# Editing a minibinder against Rothia carbonate dehydratase

The target was carbonate dehydratase from Rothia, an enzyme that interconverts carbon dioxide and bicarbonate. The site centred on a proline-containing loop near the start of the sequence and the helix after it, which presented a tyrosine among charged side chains.

Target sequence: MGSRPVQPTAEYVLERLQEGNARFVRGELSHPHQDVARRDELTGGQFPFTTIFGCADSRTPPEHIFDLGLGDAFVVRTAGQVLDDGALGSLEYSITQFKTPVLIIMGHQSCGAVQATCSSVESGQLPGGFITRVVETIQPTVLAQELPHGEKPSQHVNEMVRAHTSATASRLLQESRIIADAVTRGETIVVGCFYHLDSGAVDIVFDSREVK

Starting binder, 93 residues: GKEPTEEDARETREKALELGKKASKASPEEKKKILREAIYLVYYYVHGGDVEKAKINASFYDDYPLEELKEEFKFGLRYLERKGKYEEIEVEV

Predicted complex (target, then binder):
């Protein structure tokens, strides 16, 4: 076991992510770390400074949203950023291997998985196949939300997305001893955010530094 | 390291700005060396004066091309300005 590299602080990484997103919002992506030299460098290994768990939606690639290049982020994507065993294992892998100081869970405006879950709750029917597992994962959050009298979950999809993102961050910390310990030791923070498809901006809906 | 202060950020910023001025007048290879020194100073601040951690972080940039070093220097300077509560300044190097 050789000496391990040292990560920047979580605050330094958050500022970098914020600036990258600001460039994305302005249409001024710099496209860092995408050249042949970077690609060749990475044949010897990787040392990402952030972990990002987001939706598989084709409109929401984290590398564009935060203006990141090859080797900058360890990225996990599932429909609706639902935690299954593979996603959980991948997130733990990134923390154990790289001690990334920031783990982002990113939900997004008009999420199809959340929409499907709202529809399922309203109809009482499940979509079938393994898509049922996606819906069942999101469903408890949808059912837990208080709605204005007479309104349906499908009228509040983005509020459901925000709640689901926050609940997923909480659930990650409850279910993963590895990640919870990294947070307790001050090595990693978990941040949930909501990506706006129209503006390109992200805003924070969960921050592990504020949980007690 | 220790939690860095606003004054620490301001002092580090002044040193980084002096290095930026020096870099602007230097040959490309000397400019790389100066910018790596400035990047080291930013990480020294970030880690609250921990020399070992700052050296490790700065070493990530040993083989960076000049344009990426310039971008990293500019990012570090903006970070210091925000922590010292200065208005952001664009820097040419």
């Amino acid at each position: 076991m050789g000496s391990r590299p040292v990560q920047p602080t979580a605050e330094y990484v958050l500022e970098r992510l914020q600036e990258g997103n600001a460039r994305f919002v302005r249409g001024e992506l710099s496209h860092p770390h995408q050249d042949v030299a970077r690609r060749d460098e990475l044949t010897g290994g990787q040392f990402p400074f952030t972990t990002i768990f987001g939706c598989a939606d084709s409109r929401t690639p984290p590398e564009h949203i935060f203006d990141l290049g090859l080797g900058d982020a360890f990225v996990v994507r599932t429909a609706g950023q639902v935690l299954d065993d593979g996603a959980l294992g991948s997130l733990e892998y990134s923390i154990t291997q790289f001690k990334t100081p920031v783990l982002i869970i990113m939900g997004h405006q008009s999420c199809g998985a959340v929409q499907a879950t709202c529809s399922s709750v309203e109809s009482g029917q499940l979509p079938g196949g393994f898509i049922t597992r996606v819906v069942e994962t999101i469903q408890p959050t949808v059912l837990a939300q208080e709605l204005p009298h007479g309104e349906k979950p499908s009228q509040h999809v983005n509020e459901m997305v925000r709640a689901h993102t926050s609940a997923t961050a909480s659930r990650l910390l409850q279910e993963s001893r590895i990640i919870a310990d990294a947070v307790t030791r001050g090595e990693t923070i978990v941040v949930g955010c909501f990506y706006h498809l129209d503006s390109g901006a992200v805003d924070i809906v969960f921050d592990s530094r504020e949980v007690k | 390291g220790k939690e860095p202060t606003e004054e620490d950020a301001r002092e580090t910023r002044e040193k980084a700005l002096e290095l930026g001025k020096k870099a602007s007048k230097a040959s490309p290879e000397e400019k790389k060396k100066i910018l790596r020194e400035a990047i080291y100073l930013v990480y020294y601040y970030v880690h609250g004066g921990d020399v070992e951690k700052a050296k490790i972080n700065a070493s990530f940039y040993d083989d960076y091309p000049l344009e990426e070093l310039k971008e990293e220097f500019k990012f570090g300077l903006r970070y210091l300005e925000r922590k010292g509560k200065y208005e952001e300044i664009e820097v040419e190097v």

Binder helix 3 lay against target P5, V6 and F47, helix 2 met target P8, T9 and Y12, and helix 4 followed the target helix from E11 to E19. All structures and binding outcomes here were predicted, not measured. Each variant was made from, and compared with, the best design up to that point, called the parent sequence.

## K to M at position 53

Introduced into the binder, K to M at position 53 gave a much lower predicted affinity. Both side chains rested against target V6 from helix 3, so the contacts did not explain the loss. Methionine resembles lysine in length but is neutral, which suggested a role for the charged tip.

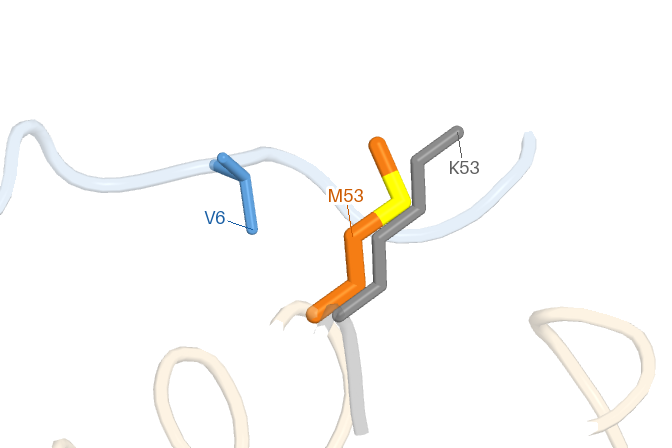
K to M at position 53 beside target V6, with the old side chain gray, the new one orange and the target blue. Dashes in these pictures mark polar contacts in a single prediction; the text goes by what most predictions agree on, which may be fewer bonds.

## K to R at position 53

With K to R at position 53, the modelled complex seemed more loosely bound. Arginine kept both the contact with target V6 and the positive charge, and cost less than methionine. Charge may therefore have helped, with lysine's smaller tip fitting better.

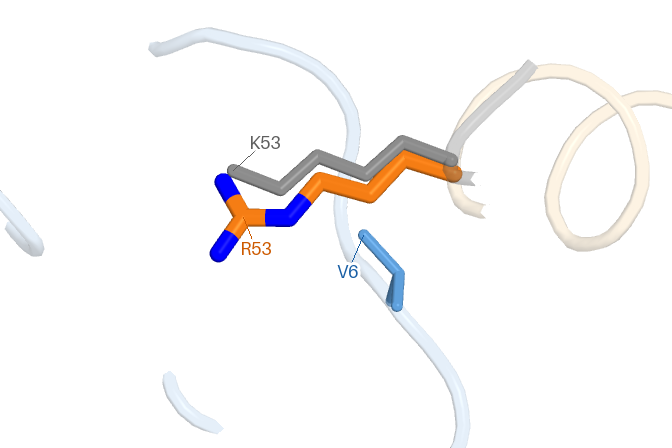
K to R at position 53, with target V6.

## N to K at position 57

The variant with N to K at position 57 showed far poorer predicted binding. Asparagine on helix 3 had hydrogen-bonded to the backbone of target V6, whereas lysine lay against target P8. Binder Y43 also lost its packing against target P8, and binder Y79 against target E11. The short amide probably helped hold the partners in register.

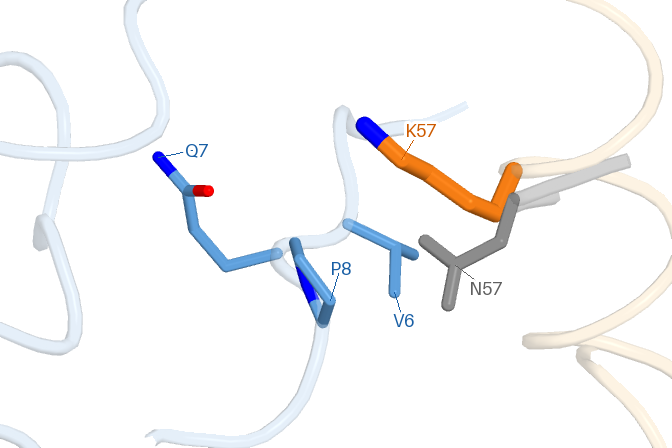
N to K at position 57, with target V6, Q7 and P8.

## Y to R at position 64, R to M at 78, Y to W at 79

The predicted outcome of these edits was a large loss of binding, and the binder could not be placed reliably. In the parent sequence, loop residue Y64 hydrogen-bonded to target H33, while on helix 4, R78 paired with target E19 and Y79 covered target E11, Y12 and E15. Removing a salt bridge or enlarging the ring could have hurt, but their effects were not separable.

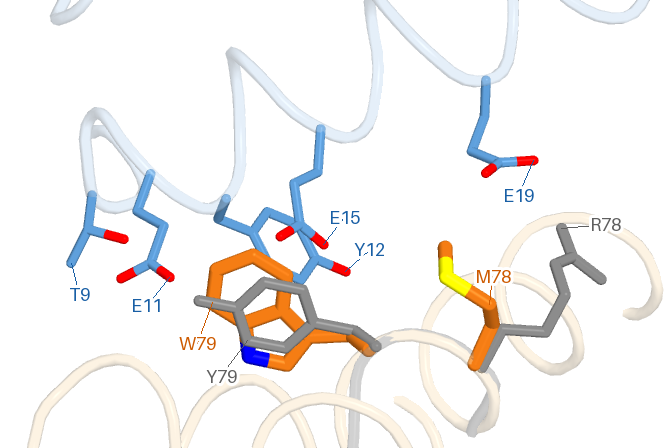
Y to W at position 79 and R to M at 78, with target E11, Y12, E15 and E19.

## V to I at position 46, N to R at 57, F to Y at 75

Introduced together, these edits severely compromised the computed affinity and left the binding geometry uncertain. Binder V46 on helix 2 had touched target T9 and Y12, and F75 on helix 4 had nestled among target Y12, E15, R16 and E19. Losing the backbone bond made by binder N57 was a plausible cause, given the lysine result, although the other edits also added bulk at packed positions.

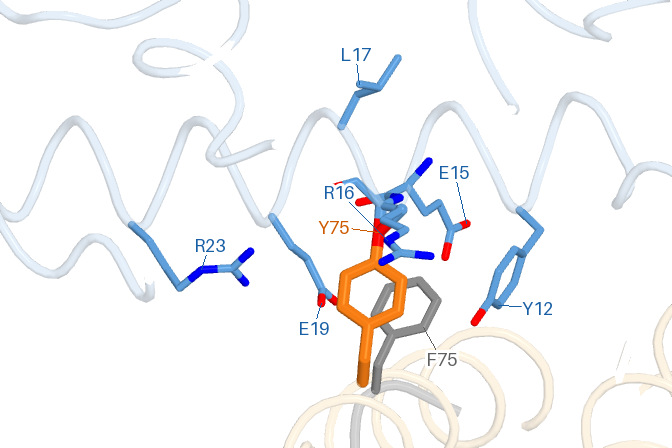
F to Y at position 75, with target Y12, E15, R16 and E19.

## N to R at position 57, E to R at 72, F to Y at 75

With these edits, the modelled complex seemed far more loosely bound and had no dependable arrangement. Binder E72 on helix 4 had formed a salt bridge with target R16, which arginine would be expected to repel. The simultaneous replacement of N57 and F75 prevented assigning the loss to that reversal.

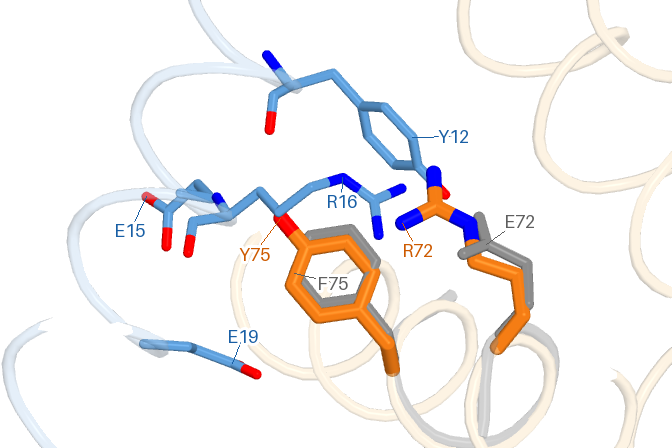
F to Y at position 75 and E to R at 72, overlaid on the parent pose with target Y12, E15, R16 and E19.

## F to L at position 60

The variant with F to L at position 60 showed much poorer predicted binding. Phenylalanine had reached from helix 3 to target P5 and F47, but leucine made no consistent contact. Packing of binder Y43 on target P8 and binder Y79 on target E11 also disappeared. Hydrophobicity alone seemed insufficient without a ring's reach and flat face.

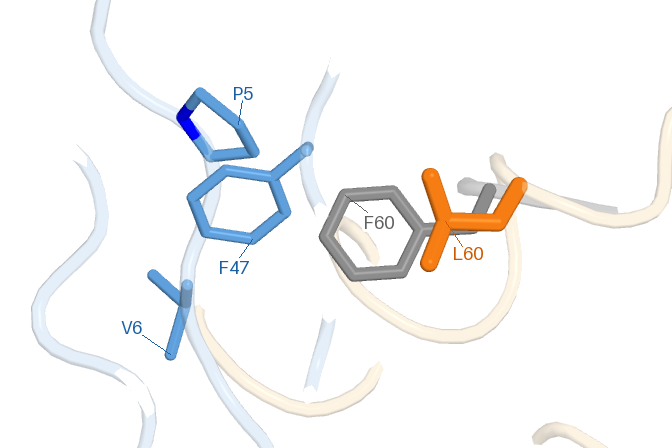
F to L at position 60, with target P5, V6 and F47.

## F to Y at position 60

The predicted outcome of F to Y at position 60 for engagement of the target was an improvement. The ring stayed against target F47, and tyrosine added a hydrogen bond to the backbone of target V6. That bond may have outweighed losing the ring's contact with target P5 and that of binder Y43 with target P8. This variant became the parent sequence.

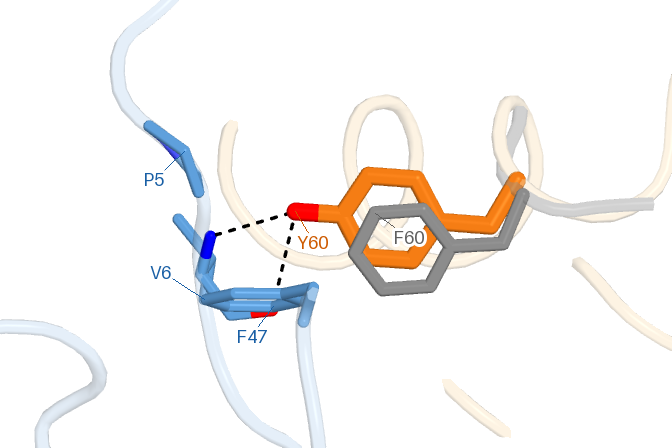
F to Y at position 60, with target P5, V6 and F47.

## N to V at position 57, F to E at 75, Y to M at 79

Introduced into the binder, these edits gave a sharply reduced predicted affinity, with no trustworthy placement. Valine could not supply asparagine's side-chain bond to target V6, and helix 4 lost two rings that had lain against target Y12 and E15. Glutamate at 75 would also have faced the acidic target E15 and E19. Any of these could have contributed.

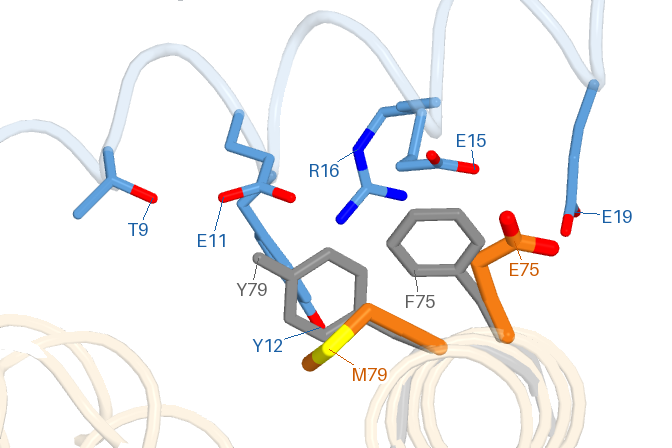
F to E at position 75 and Y to M at 79, overlaid on the parent pose with target Y12, E15, R16 and E19.

## E to K at position 52

With E to K at position 52, the modelled complex seemed less tightly bound. Neither side chain at this helix 3 position held a lasting contact with the target, so the contacts offered no explanation. The charge reversal may have acted within the binder.

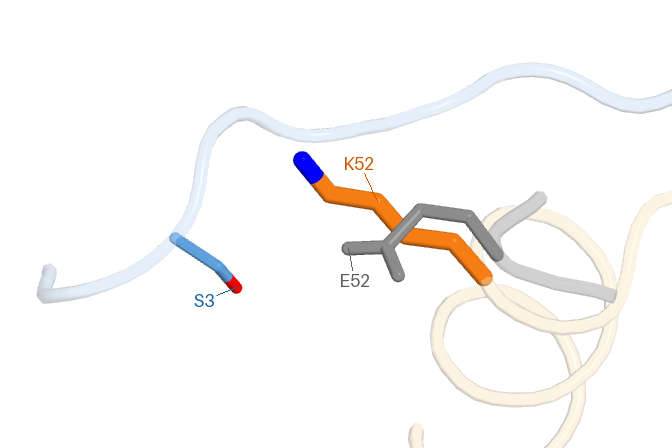
E to K at position 52, with target S3.

## Y to F at position 60, E to N at 72, F to Y at 75

This variant showed far poorer computed binding, and its position on the target was unresolved. Reverting position 60 removed the hydroxyl available to target V6. Binder E72 had hydrogen-bonded to target Y12 and paired with target R16, a salt bridge that neutral asparagine could not keep. Tyrosine at 75 again accompanied a loss, but not in isolation.

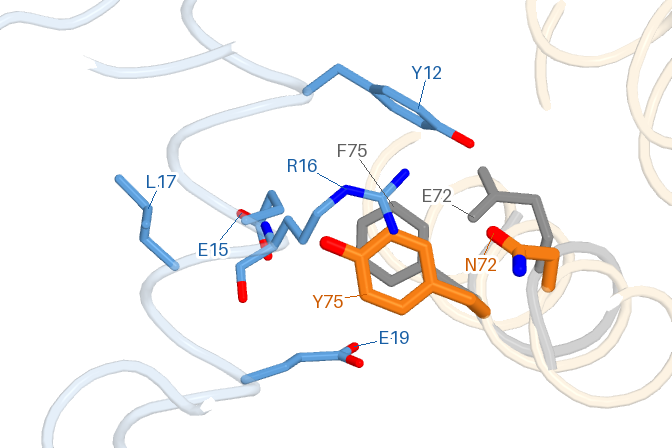
F to Y at position 75 and E to N at 72, overlaid on the parent pose with target Y12, E15, R16 and E19.

## I to E at position 56

The predicted outcome of I to E at position 56 was essentially no change in binding. Isoleucine on helix 3 had touched target S3 and V6. Glutamate retained the V6 contact, presumably through its hydrocarbon stem, and binder Y43 regained target P8. The edit was not carried forward.

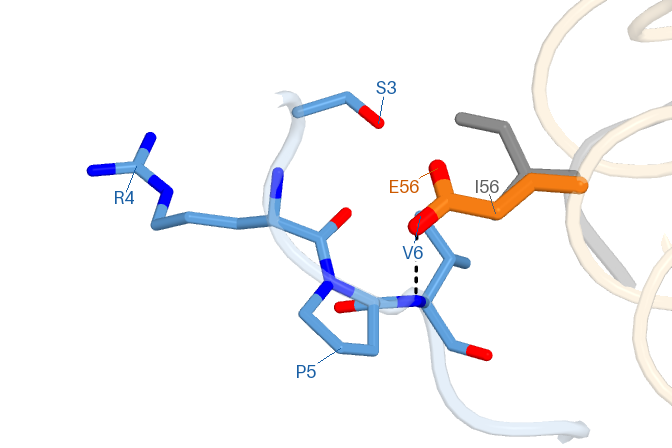
I to E at position 56, with target S3, R4, P5 and V6.

## Y to F at position 43, Y to K at 64, E to D at 68

Introduced together, these edits improved the predicted affinity. On helix 2, F43 packed against target Y12 as tyrosine had. In the loop, Y64 had only grazed target H33, whereas K64 lay against target E41 and formed a salt bridge. On helix 4, E68 had sat near the like-charged target D35, while D68 hydrogen-bonded to target H33 but approached the acidic E41.

Binder I56 and N57 gained packing on target P5 and V6, respectively, although Y60 lost its backbone bond and R78 neared the like-charged target R23. The new polar pairings plausibly helped, but no single edit could be credited. All three joined Y60 in the parent sequence.

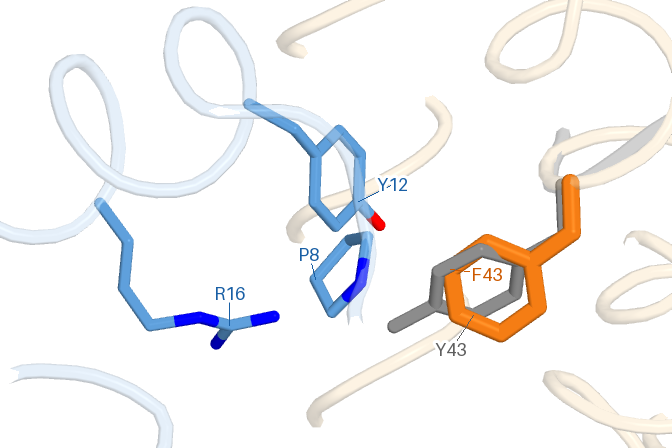
Y to F at position 43, with target P8, Y12 and R16.

## G to D at position 76

With G to D at position 76, the modelled complex seemed much more loosely bound and could not be assembled with confidence. Glycine on helix 4 had just brushed target Y12. A charged side chain there probably crowded that ring or the binder's own helices.

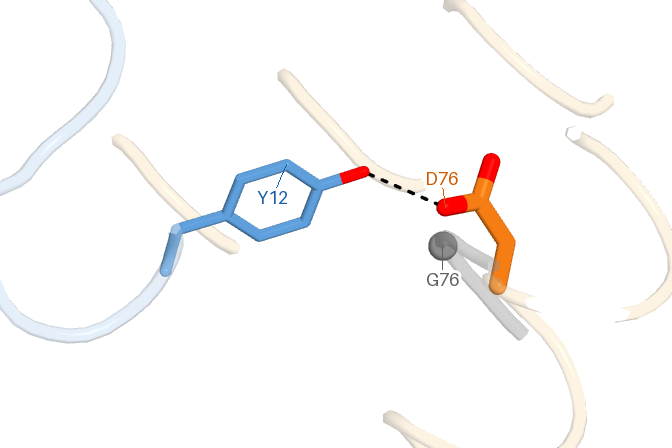
G to D at position 76, with target Y12.

## F to L at position 75, R to K at 78, R to G at 82

This helix 4 variant showed far weaker predicted binding, without a reliable bound structure. It removed the ring spanning target Y12 to E19, shortened a basic partner of E19, and deleted the salt bridges from binder R82 to target E15 and E19. Glycine may also have loosened the helix, but the individual costs remained unknown.

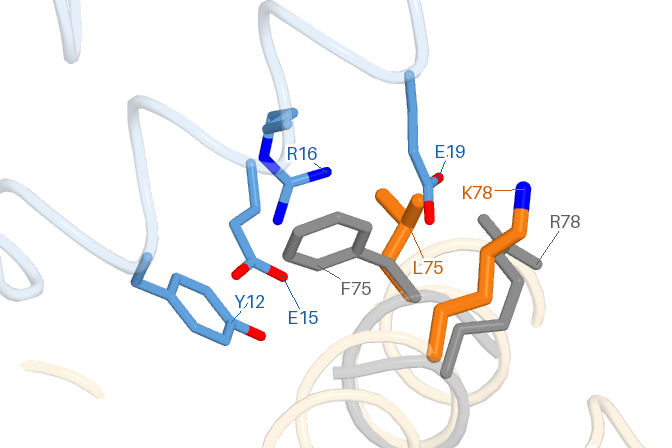
F to L at position 75 and R to K at 78, overlaid on the parent pose with target Y12, E15, R16 and E19.

## K to E at position 64

The predicted outcome of K to E at position 64 for engagement of the target was a loss. The loop's salt bridge with target E41 gave way to neighbouring negative charges. Binder V42, I56 and N57 lost packing on target Y12, P5 and V6, respectively, although Y60 recovered its backbone bond. This supported a preference for positive over negative charge at 64, and lysine was retained.

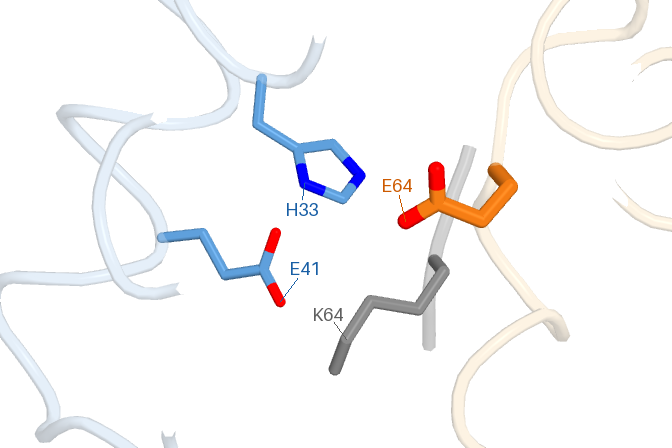
K to E at position 64, with target H33 and E41.

## The resulting design and the target's preferences

The best design combined F to Y at position 60, Y to F at 43, Y to K at 64 and E to D at 68. It was predicted to bind far better than the starting binder, with a confidently modelled interface.

Final sequence: GKEPTEEDARETREKALELGKKASKASPEEKKKILREAIYLVFYYVHGGDVEKAKINASYYDDKPLEDLKEEFKFGLRYLERKGKYEEIEVEV

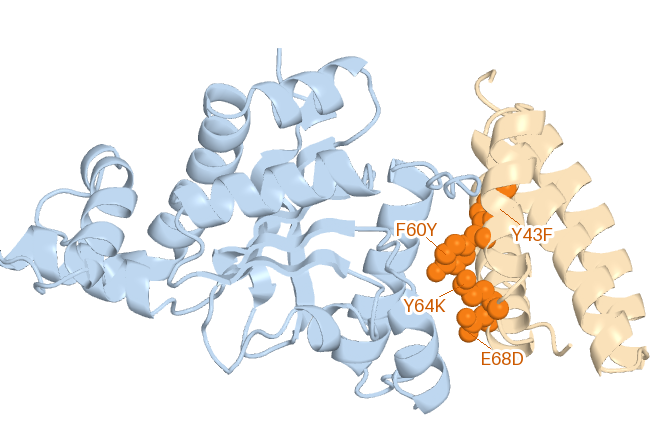
The final complex, with the target pale blue, the binder pale orange and side chains differing from the start as orange spheres.

Along the target's proline-containing loop, the predictions favored lysine at binder position 53, asparagine at 57 for the V6 backbone, and an aromatic ring at 60 against nearby target F47. Tyrosine did best at 60, although its hydrogen bond did not persist. Lysine at 64 suited target E41, while F43 and D68 were favored only as part of the same combination.

Along the target helix, the favored designs surrounded Y12 with nonpolar or aromatic side chains at binder positions 42, 43, 46, 75 and 79. Binder E72 complemented target R16, and binder R78, R82 and K83 met the acidic stripe of E11, E15 and E19. Support for these roles came from contacts and combined edits, not single changes.

The predictions tolerated glutamate at binder position 56, but argued against replacing K53 or N57, removing the ring at 60, reversing the charge of E52 or K64, and putting aspartate in place of G76.